Substitutions in a minibinder against a Runella hydrolase

The target is an alpha/beta hydrolase from Runella sp.

Target sequence: MIVNHNFHISQLGRDRKVRVYLPPSYHRKERKYPVIYMHDGQNLFDTQSAYGRPWYVDKIIDKMPAKRQVVVVGIDNGEMERLKEYSAFSRENHVAEGSAYLKFITENLKPFIDQNYRTHTTPEHTWMVGSSMGGLITHYAGMNYPDVFGKVGIFSPSIWFNPEITYYEPPKPLTNNSFYVVGSRTESRAMEGDLKNVYWSFKKSAVPDTNLRVIVRDKGRHNEAFWAREFKKLMLEWTK

Starting binder: MKTTWTKDEVKDVLKEGLFIGKKKMAINYIKFMKEEKLDDDAKKLISKFEKKVENSEDKELRKLIDDVDKE

All structures and binding effects described here come from computation, with nothing measured.

The first trial is K15→Q, in the binder's first helix, where the lysine hydrogen-bonds to the backbone of target E187. What happens to binding in this variant? It likely goes up. Glutamine makes no steady contact here, while binder D12 shifts from target W160 to S188 and R189. Removing a positive charge near R189 may help. This variant becomes the reference, the best design so far, on which further substitutions are made.

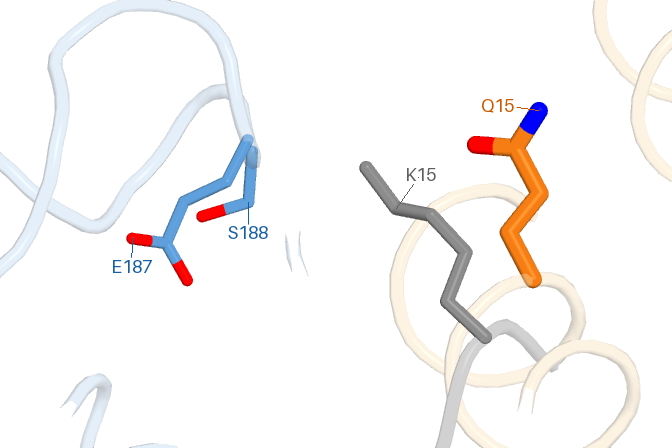
K15→Q beside target E187 and S188, with the old side chain gray, the new one orange and target residues blue. Each close-up shows one of several predicted models, with close polar atoms joined by dashes; only those that persist from model to model count as bonds in the text.

M25, in the binder's second helix, rests against target E79 and R82. Compared with the reference, does M25→D improve binding? No, predicted binding declines sharply. The binder can no longer be placed with confidence. Aspartate probably fails to replace methionine's long nonpolar surface, and its charge may be repelled by E79.

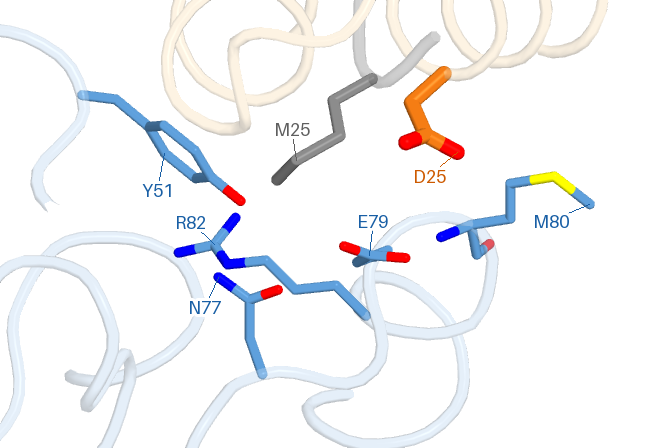
M25→D with target Y51, N77, E79, M80 and R82.

R62, in the binder's fourth helix, forms a salt bridge with target E224. Does R62→T impair binding? Yes, binding is predicted to suffer. Threonine has no lasting contact with the target, presumably because it lacks both the reach and the charge to pair with E224.

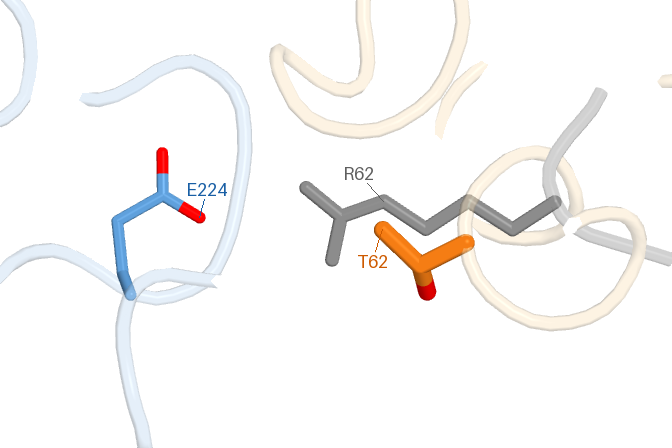
R62→T with target E224.

Binder F19, in the first helix, lies against target H222, N223, E224 and W227, and binder E36, in a loop, forms a salt bridge with target R91. If we make F19→S/E36→Q, do we lose affinity? Yes, predicted affinity falls. The binder shifts, with serine touching H222 and hydrogen-bonding to its backbone, while glutamine only grazes target E92, N93 and H94. Lost packing and the lost charge pair could each contribute.

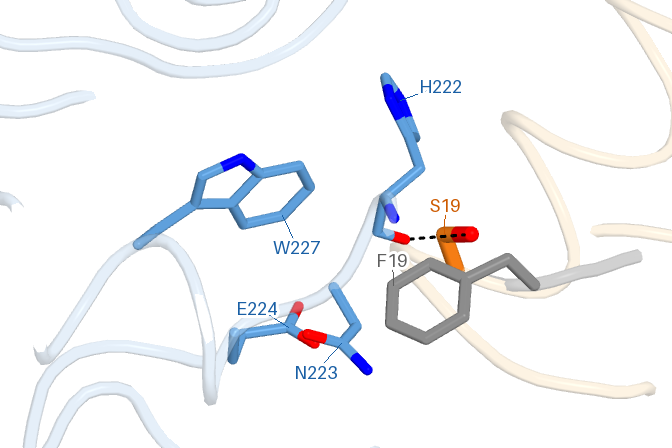
F19→S with target H222, N223, E224 and W227.

Binder E16, in the first helix, hydrogen-bonds to target S132, S158 and W160 and packs against W160 and H222. Binder E35, in the second helix, touches target N93. Does E16→N/E35→R compromise recognition of the target? Yes, modelled recognition is badly compromised. Arginine still touches N93. Asparagine keeps H222 but trades the glutamate's hydrogen bonds for a bond to the target's E187 backbone. That loss is the likelier cause, though neither substitution is tried alone.

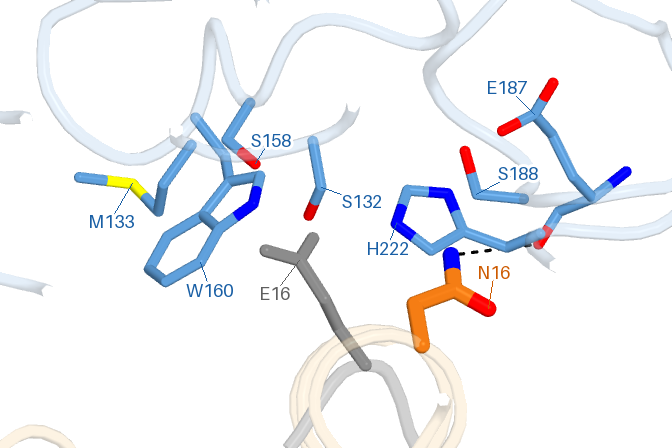
E16→N with target S132, S158, W160, E187 and H222.

Binder V13, in the first helix, sits against target W160, and E36 pairs with target R91. What happens to binding in the V13→G/E36→Q variant? It likely goes down. Glycine scarcely reaches W160, and glutamine only brushes R91 and E92. Both contacts fade together, so this trial alone cannot say which matters.

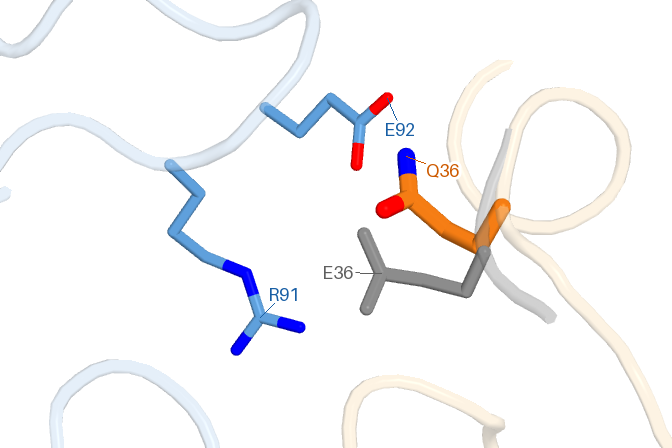
E36→Q with target R91 and E92.

F32, in the binder's second helix, packs against target R91, W160 and F161. Is binding better with F32→W than in the reference? No, computed binding declines. Tryptophan keeps R91 and F161 but loses W160, and binder D12 lets go of target S188 and R189. The larger ring may fit this site less well.

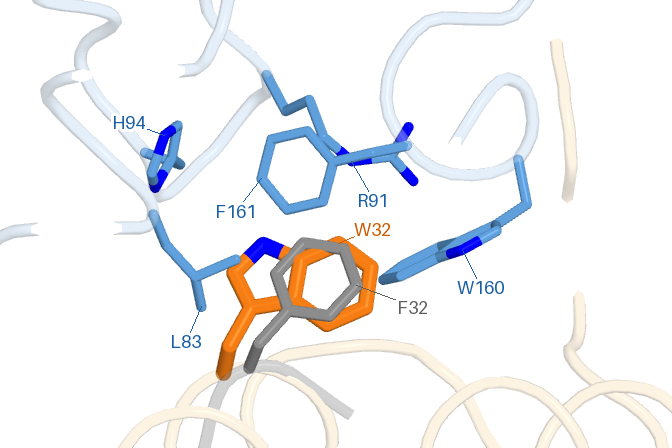
F32→W with target L83, R91, H94, W160 and F161.

K22, in a binder loop, touches target Y51, while E36 has its salt bridge to target R91. Does K22→E/E36→I impair binding? Yes, the predicted impairment is large. The new glutamate stays on Y51 and hydrogen-bonds to it, but sits near the like charge of target E79. Isoleucine hardly meets R91. Adding a repulsion while removing an attraction could explain the drop, although their shares are unknown.

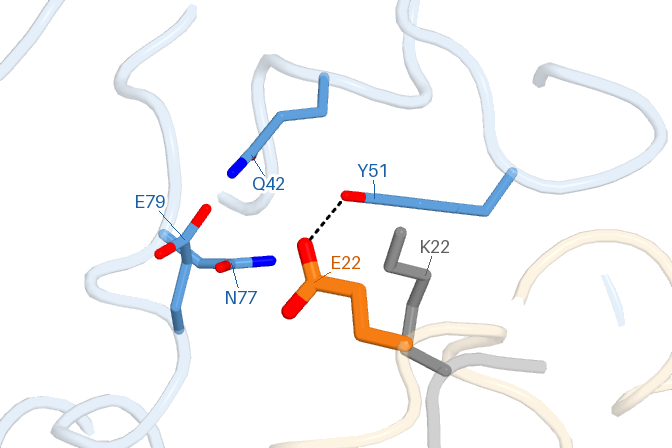
K22→E with target Q42, Y51, N77 and E79.

D12, in the binder's first helix, lies against target S188 and R189 and hydrogen-bonds to the R189 backbone. If we make D12→A, do we lose affinity? Yes, predicted affinity falls steeply. No reliable bound arrangement emerges. Alanine's side chain cannot accept a hydrogen bond or attract the nearby arginine, which suggests that aspartate helps position this helix.

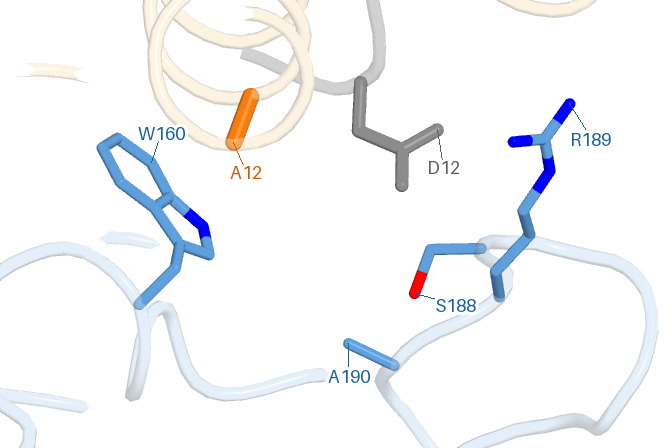
D12→A with target W160, S188, R189 and A190.

E36→D shortens the binder side chain that pairs with target R91, while keeping its charge. Does it compromise recognition? Yes, predicted recognition is much poorer. Aspartate hydrogen-bonds to target N93 instead, and the binder moves, bringing its M1 onto target S90, R91 and E92 and breaking the D8 and D12 contacts with target R189. The salt bridge seems to need glutamate's length as well as its charge.

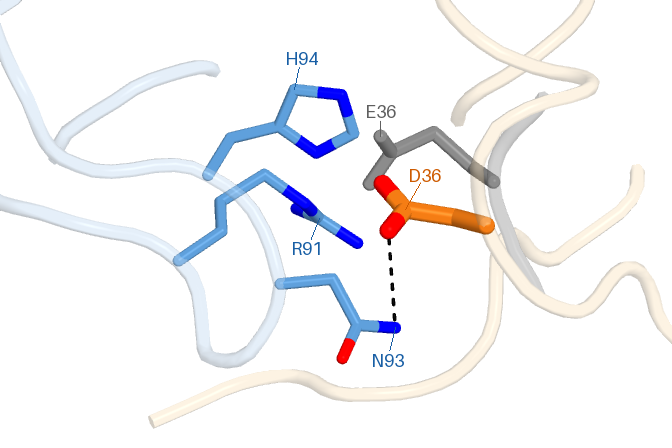
E36→D with target R91, N93 and H94, the old binder overlaid on the new pose.

In the binder's first helix, F19 rests on target H222, N223, E224 and W227, and I20 on target Y51. What happens to binding in the F19→L/I20→L variant? It likely goes up. L19 retains all but E224, and L20 touches target R82 as well as Y51. Leucine suits helices and may fit these surfaces better, but neither substitution can be credited alone. Both are carried into the reference.

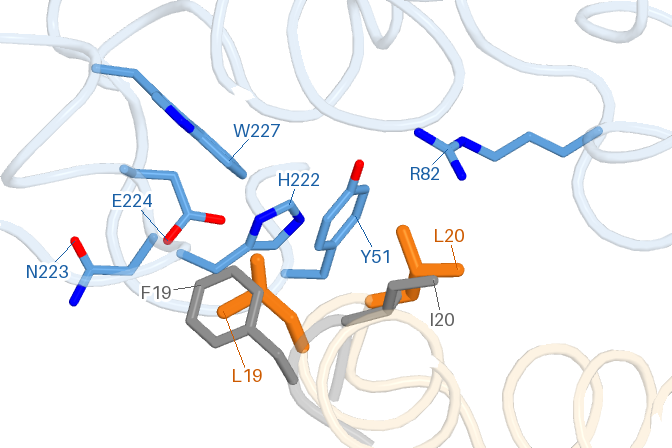
F19→L/I20→L with target Y51, R82, H222, N223, E224 and W227.

Now E36→Q is made alone, at the binder's salt bridge with target R91. Does it improve on the reference? No, predicted binding declines greatly. Glutamine has about the same length and still hydrogen-bonds to R91, but it is neutral. Together with the aspartate result, this suggests that the position needs both reach and negative charge.

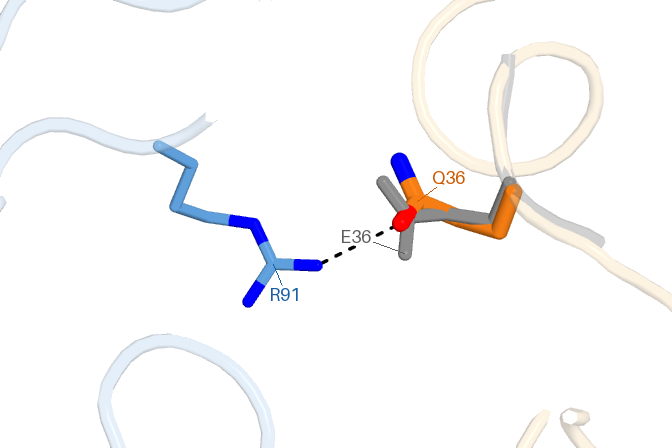
E36→Q with target R91.

Binder L19 contacts target H222, N223 and W227, and E36 pairs with target R91. Does L19→F/E36→Q impair binding? Yes, computed binding is heavily impaired. Phenylalanine lies on target S132 and W227, glutamine just skims E92 and N93, and binder F32 loses target R91 and W160. Since E36→Q alone causes a large predicted drop, this says little about phenylalanine at position 19.

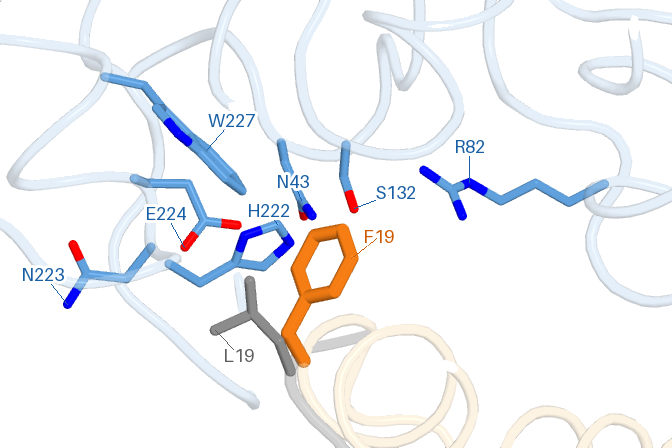
L19→F with target S132, H222, N223, E224 and W227.

W5, in the binder's opening loop, packs against target W160, while E9, in the first helix, has no steady target contact. If we make W5→F/E9→D, do we lose affinity? No, we are predicted to gain it. Phenylalanine settles against target R91, and aspartate also stays clear of the target. The smaller ring may sit well along the arginine, though an indirect effect of D9 cannot be excluded. The reference takes on both substitutions.

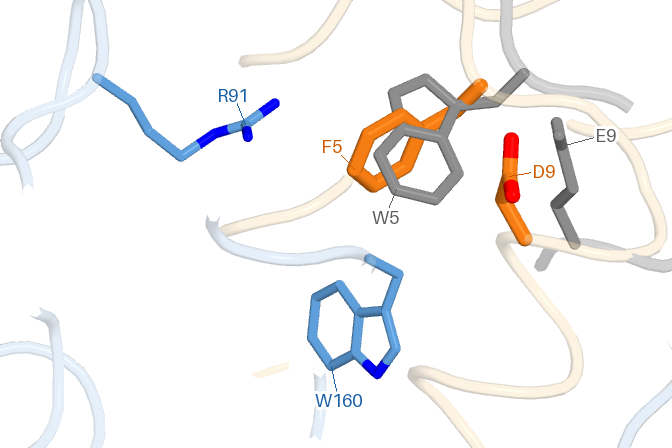
W5→F/E9→D with target R91 and W160.

Binder V13 leans on target W160, and I65, in the fourth helix, only grazes target R221. Does V13→Y/I65→Q compromise recognition? Yes, modelled recognition worsens greatly. Tyrosine packs against target W160 and F161 and hydrogen-bonds to R91, while glutamine brushes R221 and H222. However, binder Q15 loses target E187 and H222, and E16 loses its packing against target S132. The bulky ring may nudge the first helix out of place, but Q65 could share the blame.

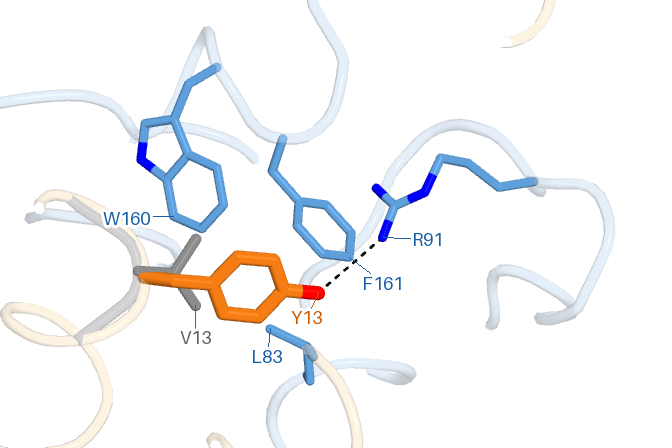
V13→Y with target L83, R91, W160 and F161.

K2, in the binder's opening loop, has no lasting target contact, and L20 packs against target Y51 and R82. What happens to binding in the K2→E/L20→F variant? It likely stays put. Glutamate touches target R91 and hydrogen-bonds to the E92 backbone, phenylalanine keeps leucine's partners, and binder K24 leaves target M80. The substitutions may be neutral or may cancel, and neither is kept.

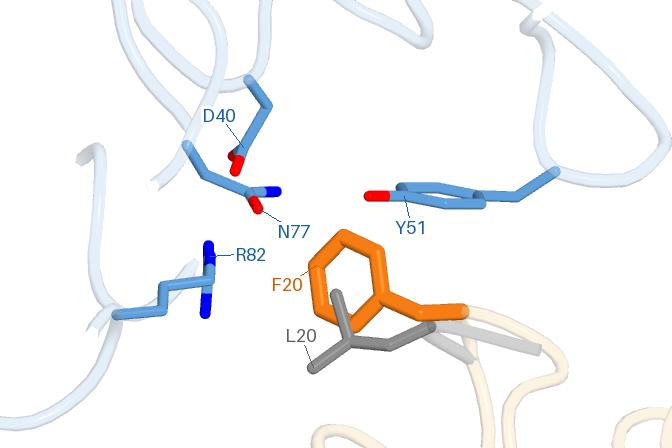
L20→F with target D40, Y51, N77 and R82.

V13→G, made alone, removes the binder side chain that rests on target W160. Does it bind better than the reference? Yes, predicted binding improves, and the substitution is kept. Glycine hardly touches W160, binder F32 gains target H94, and E16 loses its packing against target S132. Extra room may let neighbors settle, though the contacts do not fully explain the gain. The earlier V13→G/E36→Q decline thus probably reflects E36→Q, although that trial used a different reference.

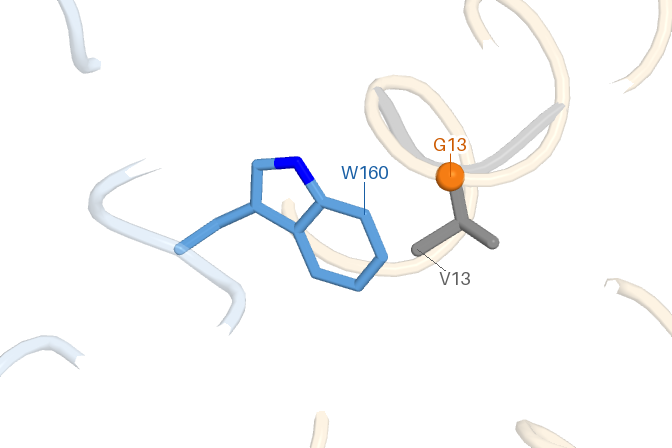
V13→G with target W160.

This design is the best overall and is predicted to bind far better than the start, with a confidently modelled interface. It carries W5→F/E9→D/V13→G/K15→Q/F19→L/I20→L.

Final binder: MKTTFTKDDVKDGLQEGLLLGKKKMAINYIKFMKEEKLDDDAKKLISKFEKKVENSEDKELRKLIDDVDKE

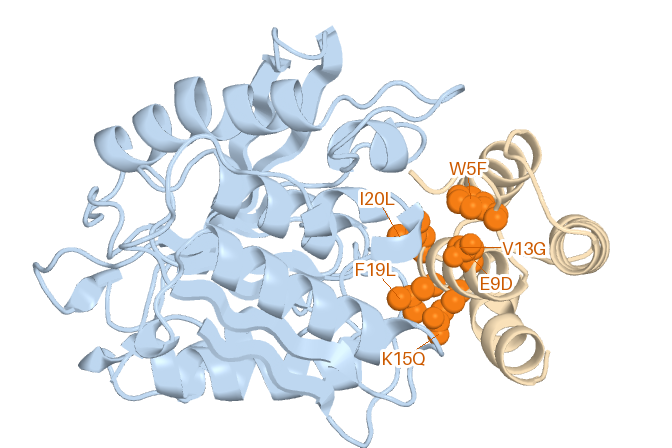
The final complex, with the target pale blue, the binder pale orange and side chains that differ from the start as orange spheres.

For this target, the predictions most clearly favor glutamate at binder position 36, opposite target R91, where neither a shorter acid nor a neutral amide substitutes for it. They also favor arginine at 62 to reach target E224 and aspartate at 12, whose partners vary between models among target W160, S188 and R189. Glutamate at 16 seems worth keeping for its hydrogen bonds to target S132 and S158, though that evidence comes from a paired trial. At 15, glutamine is preferred to lysine, and in the final model it hydrogen-bonds to the target's E187 backbone.

For packing, the predictions favor methionine at binder position 25, against target E79 and R82, and phenylalanine at 32, among target L83, R91, H94, W160 and F161. With support only from paired substitutions, they favor phenylalanine at 5 near target R91 and W160, leucine at 19 against target H222, N223 and W227, and leucine at 20 against target Y51 and R82. Position 13, beside target W160, does best with glycine.

The predictions argue against aspartate at 25, alanine at 12, threonine at 62 and tryptophan at 32. More tentatively, they discourage a bulky ring at 13, serine at 19 and a negative charge at 22 near target E79. Across these trials, well-placed charges and side chains of the fitting size count for more than added contacts.